# Editing an antibody Fv against integration host factor subunit alpha

The target, integration host factor subunit alpha from Caulobacter sp.: MKGATLTRADLCEAVHEEVGLTRQDCAGLVERTLDLVAEALEKGETVKLSGFGVFQVRDKRARMGRNPKTGEPAEIEPRRVIGFRASQVMKARIDRALGG

The starting antibody Fv: VH: EVQLVESGGGLVQPGGSLRLSCAASGFTYDLNFINWVRQAPGKGLEWVGEILLSSDSSTTHYAESVKGRFTISRDDSKNSLYLQMNSLKTEDTAVYYCARGPVGFSRRRTPEDLYDPWGQGTTVTVSS VL: DIVMTQTPLSLSVTPGQPASISCKSSQSLLSLFGNTLLNWVLQKPGQSPQRLIYEVSNRDSGVPDRFSGSGSGTDFTLKISRVEAEDVGVYYCMQDLDGLTFGQGTKLEIK

Co-folded model of the target and the binder:
Amino acid sequence: MKGATLTRADLCEAVHEEVGLTRQDCAGLVERTLDLVAEALEKGETVKLSGFGVFQVRDKRARMGRNPKTGEPAEIEPRRVIGFRASQVMKARIDRALGG
Amino acid sequence: EVQLVESGGGLVQPGGSLRLSCAASGFTYDLNFINWVRQAPGKGLEWVGEILLSSDSSTTHYAESVKGRFTISRDDSKNSLYLQMNSLKTEDTAVYYCARGPVGFSRRRTPEDLYDPWGQGTTVTVSS
Amino acid sequence: DIVMTQTPLSLSVTPGQPASISCKSSQSLLSLFGNTLLNWVLQKPGQSPQRLIYEVSNRDSGVPDRFSGSGSGTDFTLKISRVEAEDVGVYYCMQDLDGLTFGQGTKLEIK
């Protein structure tokens, strides 16, 4: 498990082992779940997964900032960012596991 | 265009080892199943094992008849999959194919879904 | 394991006559996504297998329209409306819902 990154293939195998659906169906479920999240965010909608967290798209308005190389004032153009905010249940799980 | 080309077959003694290659081109590796299938002389087609490919990992599964003796692996730098066959038995004599599995999770068909999933085969003979 | 059972195991057909091959699976081949993962594969003499039909009834590119597939659930049929000399070979039904498993094959010959 050293240096491991959890991937979509790992999720597919885990779902297969826990639920007993075929591996092909599990791969489809993982992909469709992620696609549904992406589709909602594409519409500007919020994705709330109770006990887990919230995905949302936020618009960052145009503002005046400073060029990091020169220090001179520069306009920062508006942009969209995708945010994730963990639920309190999730935060507590992580704190407990990592020795908070 | 999707293409699969097997190689590495040959004559080997019982108990020996051999590694087959499947050169794969024309499709993405993300959540695709690739299978090894074999056909003994005069017999039907038999599934050997599968690999589920993800961009940075894979999982493998095998038929009971080869479990513990055969290993499927990947080498992304060469766009190749391998079937490592150890402790070979005379009953492993066959033509070995790599075959693309279904891309059944996709919401839309891609051009690679429309191509024949089979390679040309490579022959393994296990005989003393 | 999903068991695939083909009948007949051998066919001898006069050119121009129809042929029909039956395939039964030990369990439904319907996926969670509404497609049915039943394929028909032809192996011509001396050649590698080639897919003819995927998802029950869809012909692969280049497959003549005299080939048709039908069925649902566990019962499937491949029909050849008029057999030609180039159609000789062994026909397999194959499921790819859970691993790959094959019927025993049906050898088609011209008499």

The target site was mostly helical, with loop residues at T7, L21 and T22. It mixed charged side chains, including R8, E13, R23, D25, E31, R32 and D35, with the polar Q24 and the small A9, A27 and G28.

Antibody residues are marked HC (heavy chain) or LC (light chain), and numbering is sequential along each chain. Each round edited the parent, meaning the best design up to that point. Nothing was measured experimentally: all structures and effects on binding were computed predictions.

## The CDR loops

Round 1 introduced HC S58D + LC F33L + LC D96N, and predicted affinity stayed equally poor. The edits added an acid to CDR-H2, removed a ring from CDR-L1 and neutralized an acid in CDR-L3. Neither the starting design nor this variant could be placed reliably on the target, so no contacts could be compared.

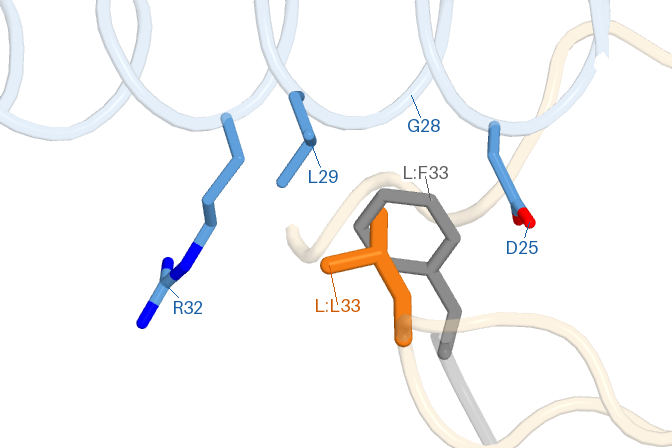
LC F33L near target D25, G28, L29 and R32, with the old side chain gray, the new one orange and target residues blue. These views use one predicted model apiece and draw its polar contacts as dashes; a bond that most other predictions lack is treated as absent in the text.

In round 2, HC F33S + HC F105Y + LC F33M left the modelled interaction as weak as before. Phenylalanines in CDR-H1, CDR-H3 and CDR-L1 became a small alcohol, a phenol and a flexible thioether, respectively. The binding mode remained undefined.

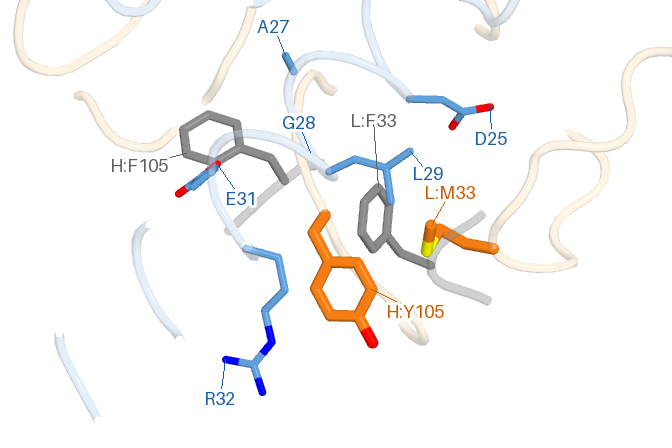
HC F105Y and LC F33M with target D25, G28, L29, E31 and R32.

Round 3, HC P102S + HC G104Y + LC N35R, was expected to be an equally weak binder. Replacing proline and glycine changed the backbone preferences of CDR-H3, and CDR-L1 gained a positive charge, but no credible complex emerged.

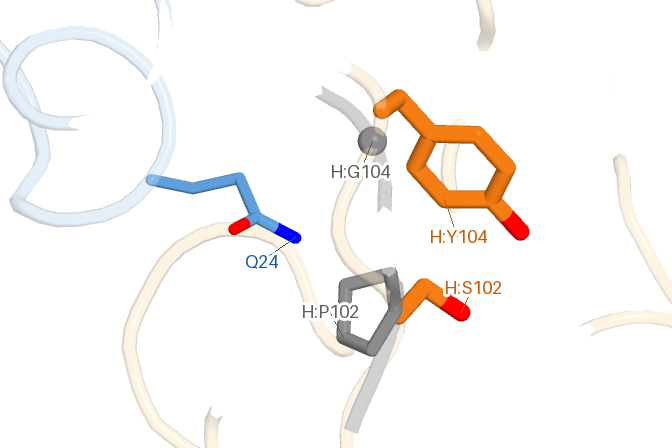
HC P102S and HC G104Y beside target Q24.

Round 4 tested HC D56Q alone, with no change in the poor predicted affinity. Exchanging a CDR-H2 carboxylate for a longer, neutral amide left the antibody's position uncertain.

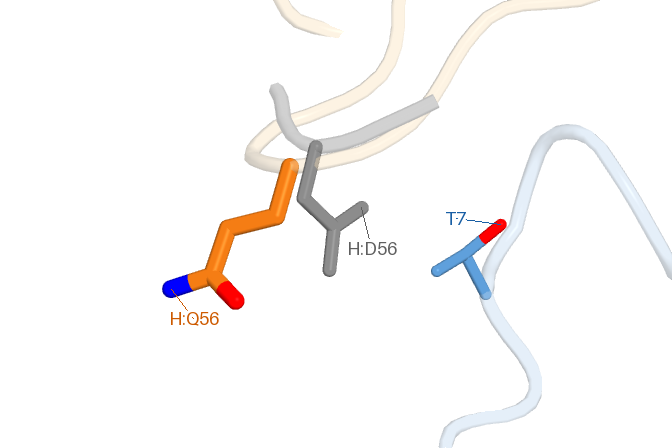
HC D56Q beside target T7.

In round 5, HC D56H + HC T59I + LC D96N left the predicted stability of the complex about the same. CDR-H2 and CDR-L3 each lost an acid, and a CDR-H2 threonine became a nonpolar branched residue. There were still no dependable contacts to interpret.

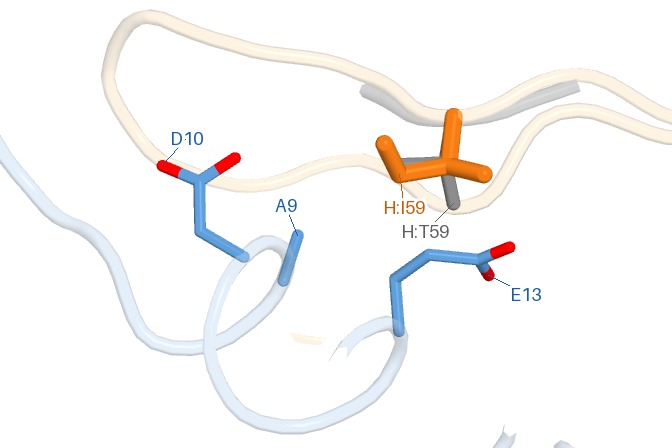
HC T59I with target A9, D10 and E13.

Round 6 combined HC L31H + HC P102N + HC F105N, and the modelled interaction remained just as weak. Polar groups replaced nonpolar ones in CDR-H1 and CDR-H3, yet the added capacity for hydrogen bonding produced no settled orientation.

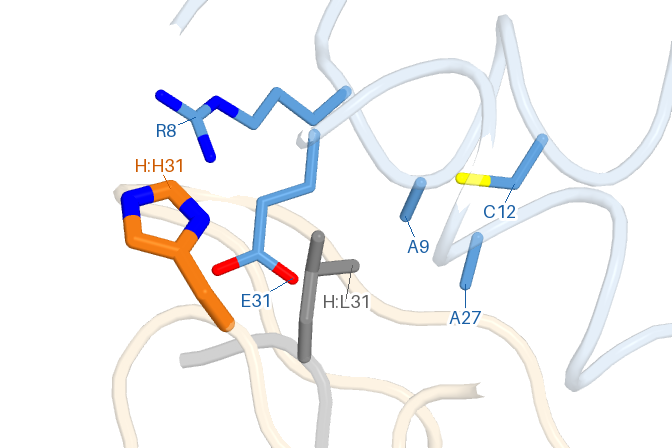
HC L31H among target R8, A9, C12, A27 and E31.

Round 7, HC G101V + HC P102R + HC G104P, was predicted neither to stabilize nor to destabilize the complex. CDR-H3 lost glycines, gained a charge and had its proline shifted. This probably restricted the loop, but its placement stayed unresolved.

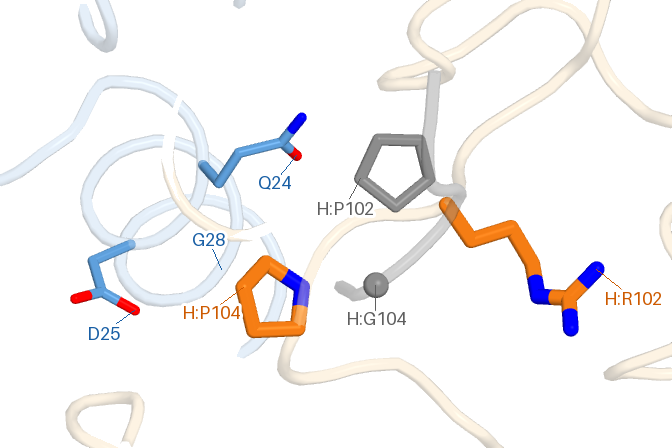
HC G104P and HC P102R near target Q24, D25 and G28.

With HC L31G + LC L37N in round 8, predicted affinity was roughly unchanged. Both edits removed hydrophobic bulk, from CDR-H1 and CDR-L1 respectively, without yielding a trustworthy interface.

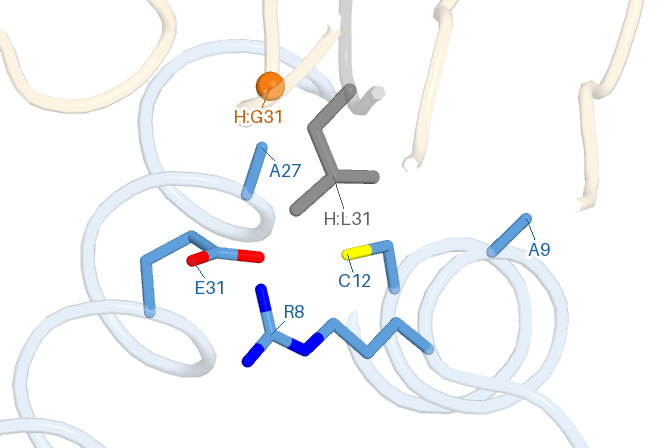
HC L31G among target R8, A9, C12, A27 and E31.

## Side chains of CDR-H3, CDR-L1 and CDR-H1

Round 9 introduced HC F105K + LC F33Y, and the variant was expected to bind as weakly as the parent. A flexible cation replaced a ring in CDR-H3, while the CDR-L1 ring gained a hydroxyl. Neither could be assigned a target partner.

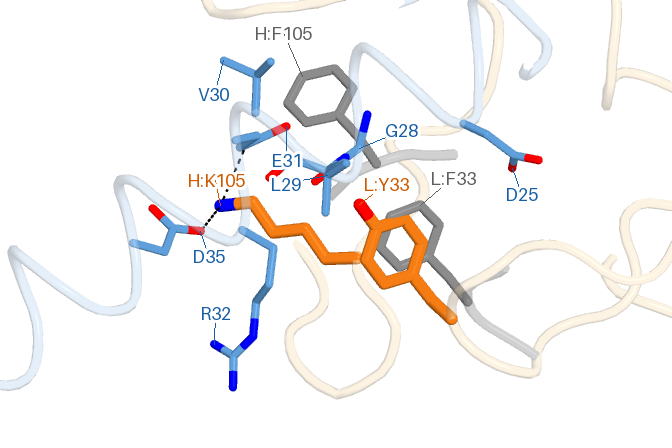
LC F33Y and HC F105K with target D25, G28, L29, E31, R32 and D35.

In round 10, LC F33S left predicted affinity equally low. Shrinking this CDR-L1 side chain to a small polar group did not, by itself, define a binding mode.

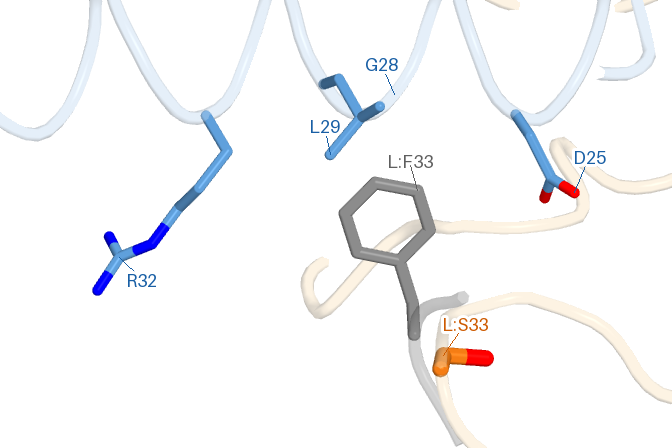
LC F33S near target D25, G28, L29 and R32.

Round 11 tested HC P102S + HC E112Y + LC S31G, and the modelled interaction got no stronger. The edits allowed more backbone freedom in CDR-H3 and CDR-L1 and traded a CDR-H3 acid for an aromatic residue. The arrangement of the complex remained doubtful.

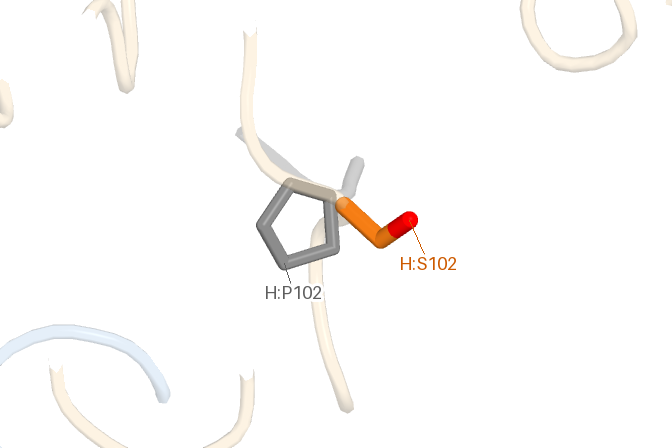
HC P102S, with the old binder laid onto the new pose and no target residue near enough to draw.

In round 12, HC D30W + HC L31V + LC F33Q made no difference to the poor predicted affinity. CDR-H1 gained a bulky indole beside a shortened aliphatic residue, and CDR-L1 gained an amide. No reliable contacts resulted, and the starting design was still the parent.

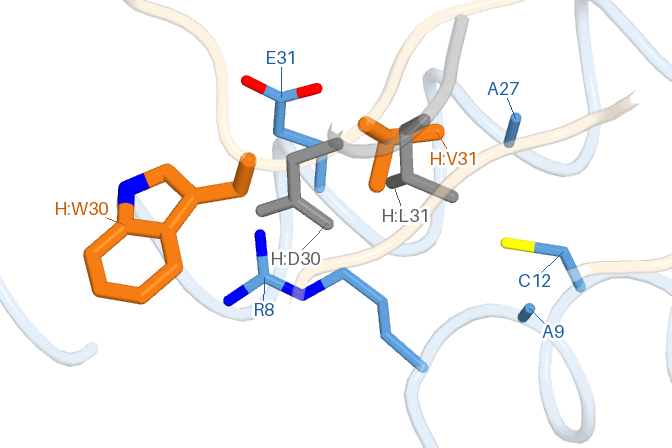
HC L31V and HC D30W with target R8, A9, C12, A27 and E31.

Round 13 tested HC F105Y alone, which was predicted to stabilize the complex. Whereas the parent had no defined placement, the new CDR-H3 tyrosine lay against target G28, E31, R32 and D35 and formed a hydrogen bond with D35. Glycine leaves room for a ring on a helix surface, and the added hydroxyl plausibly anchored that ring to the carboxylate. The same edit had brought no gain in round 2, suggesting that HC F33S, LC F33M or both had cancelled its benefit. This variant became the parent.

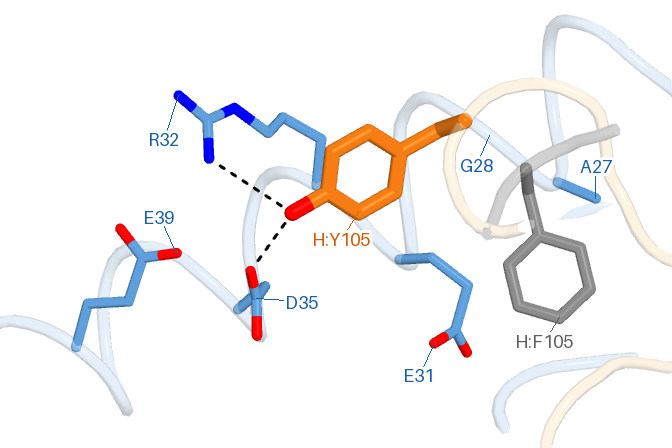
HC F105Y with target A27, G28, E31, R32, D35 and E39.

Round 14 added HC L31F + HC G104P, and predicted affinity increased. In CDR-H1, leucine had touched target R8, C12, V30 and E31; phenylalanine rested against R8, A27 and E31, where its flat face may have suited the long arginine and glutamate side chains. In CDR-H3, glycine had only grazed target Q24, whereas proline packed against it and may have stiffened the loop next to HC Y105. LC F33 also gained contact with target R32. This round could not apportion credit, and both edits were carried forward.

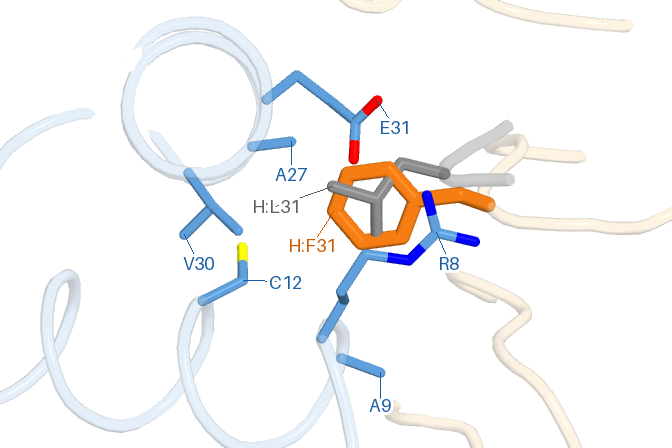
HC L31F among target R8, A9, C12, A27, V30 and E31.

## CDR-H2 and the surfaces around target R8 and Q24

In round 15, HC S55E + HC Y115K + LC D96S made the modelled interaction stronger. HC S55 in CDR-H2 had scarcely reached target T7, while the longer, negatively charged glutamate formed a salt bridge with target R8. Neither tyrosine nor lysine at HC 115 in CDR-H3 made a persistent target contact, and LC 96 in CDR-L3 only brushed target Q24 before and after. Elsewhere, the framework residue HC H61 gained a hydrogen bond to target E13. The salt bridge was conspicuous, but this round did not isolate its contribution. All three edits entered the parent.

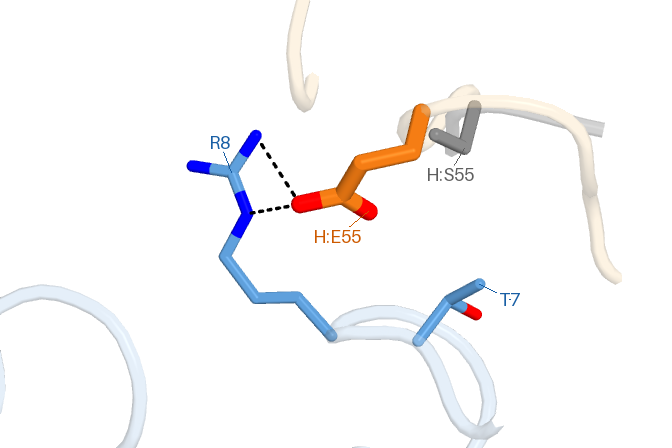
HC S55E beside target T7 and R8.

Round 16 made the reversion HC E55S, and predicted affinity stayed about the same. The salt bridge gave way to a marginal contact with target R8. HC S54 also lost its packing on target A9 and its hydrogen bonds to the backbone of R8 and A9, while HC D30 approached the similarly charged target E31. New packing of HC F31 on target V30 and HC D56 on target T7 may have compensated. The salt bridge thus appeared dispensable, and the gain in round 15 may have owed more to HC Y115K or LC D96S, although their contacts did not explain how. The parent kept HC E55.

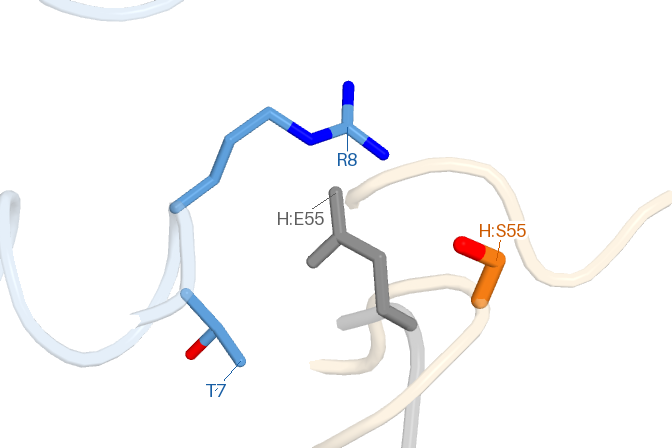
HC E55S beside target T7 and R8.

Round 17, HC F31L + HC E55S, was expected to be a weaker binder than the parent. Leucine still met target R8 and E31 but no longer reached A27, and serine made no lasting contact in place of the salt bridge. HC S54 again lost its hold on target R8 and A9, while HC D56 and HC S57 settled against target T7. Since HC E55S alone had been about neutral, the comparison pointed to HC F31L, at least alongside HC S55. The larger ring probably fitted this surface better than leucine did. The parent was retained.

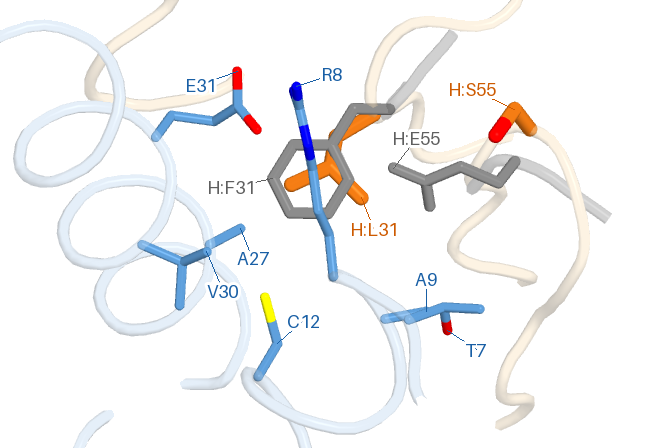
HC F31L and HC E55S with target T7, R8, A9, C12, A27, V30 and E31.

Round 18 tested HC F31L + HC E55S + HC P104Y, which was predicted to destabilize the complex greatly. Leucine this time kept the phenylalanine's partners, but the HC E55 salt bridge and the HC S54 hydrogen bonds disappeared. HC Y104 packed against target Q24 as proline had, and its backbone and that of HC P102 gained hydrogen bonds to Q24. However, HC E50 lost its own bond to Q24, and HC D30 drew near target E31.

Only HC P104Y distinguished this variant from round 17, implicating it in the further loss. A bulky residue without proline's backbone constraint may have rearranged the loops around Q24, at a cost the new hydrogen bonds did not repay. The edits were discarded.

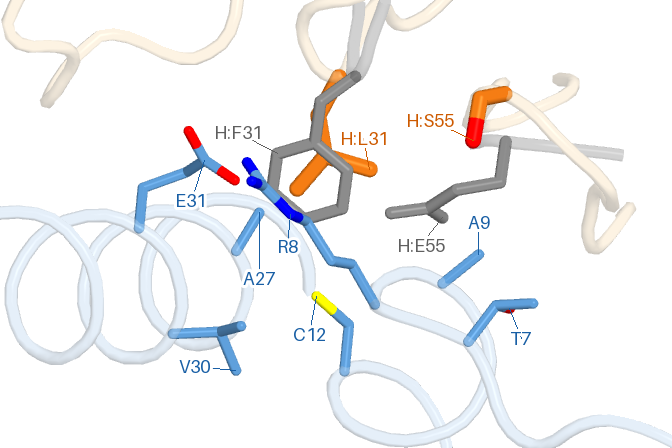
HC F31L and HC E55S near target T7, R8, A9, A27 and E31.

In round 19, HC S54T + HC P104Q + LC D98Y decreased predicted affinity sharply. Threonine still touched target A9 but lacked serine's hydrogen bonds to the backbone of R8 and A9, perhaps because its extra methyl group misaligned the hydroxyl. HC Q104 kept contact with target Q24 and added a hydrogen bond to D25, and LC Y98 lay against target T22 as aspartate had.

Elsewhere, HC F31 shifted from target A27 to C12, HC F33 lost target R23, and HC D30 approached target E31. HC E50 again lost its bond to target Q24. That loss and the replacement of HC P104 were shared with round 18, suggesting a common cause, but no single edit could be blamed here. The parent was unchanged.

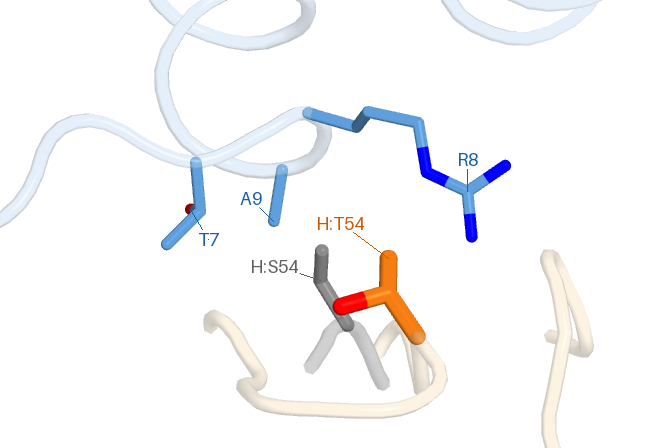
HC S54T beside target T7, R8 and A9.

## The whole interface

The best design overall was the parent established in round 15: VH: EVQLVESGGGLVQPGGSLRLSCAASGFTYDFNFINWVRQAPGKGLEWVGEILLSEDSSTTHYAESVKGRFTISRDDSKNSLYLQMNSLKTEDTAVYYCARGPVPYSRRRTPEDLKDPWGQGTTVTVSS VL: DIVMTQTPLSLSVTPGQPASISCKSSQSLLSLFGNTLLNWVLQKPGQSPQRLIYEVSNRDSGVPDRFSGSGSGTDFTLKISRVEAEDVGVYYCMQSLDGLTFGQGTKLEIK

It carried HC L31F + HC S55E + HC G104P + HC F105Y + HC Y115K + LC D96S. It was expected to be a far stronger binder than the starting Fv, although confidence in its modelled interface was only moderate.

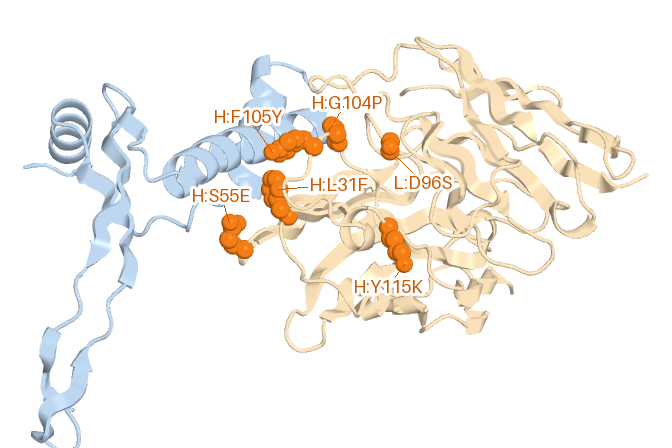
The final complex, with the target pale blue, the binder pale orange and side chains that differ from the start as orange spheres.

The predictions favored aromatic residues laid against the target's helices. The clearest case was tyrosine at HC 105, with its ring over target G28 and a hydrogen bond to D35. Phenylalanine was preferred to leucine at HC 31, against target R8, A27 and E31. HC F33 covered target R23, Q24 and A27, and LC F33 covered G28, L29 and R32, though neither was tested alone in a defined complex.

Around target Q24, the favored arrangement had a compact, rigid proline at HC 104, with hydrogen bonds from HC E50 and the LC G99 backbone. Complementary charges lay on either side: HC R107 paired with target D35 and E42, and HC D30 and HC E55 with target R8, although serine served about as well at HC 55. The small HC S54 bonded to the target backbone, but those bonds could be lost without a clear predicted cost.

The predictions argued against replacing HC P104 with tyrosine and, less certainly, glutamine, and against removing the HC F33 and LC F33 rings together. They also disfavored variants that separated HC E50 from target Q24, even when new hydrogen bonds formed nearby.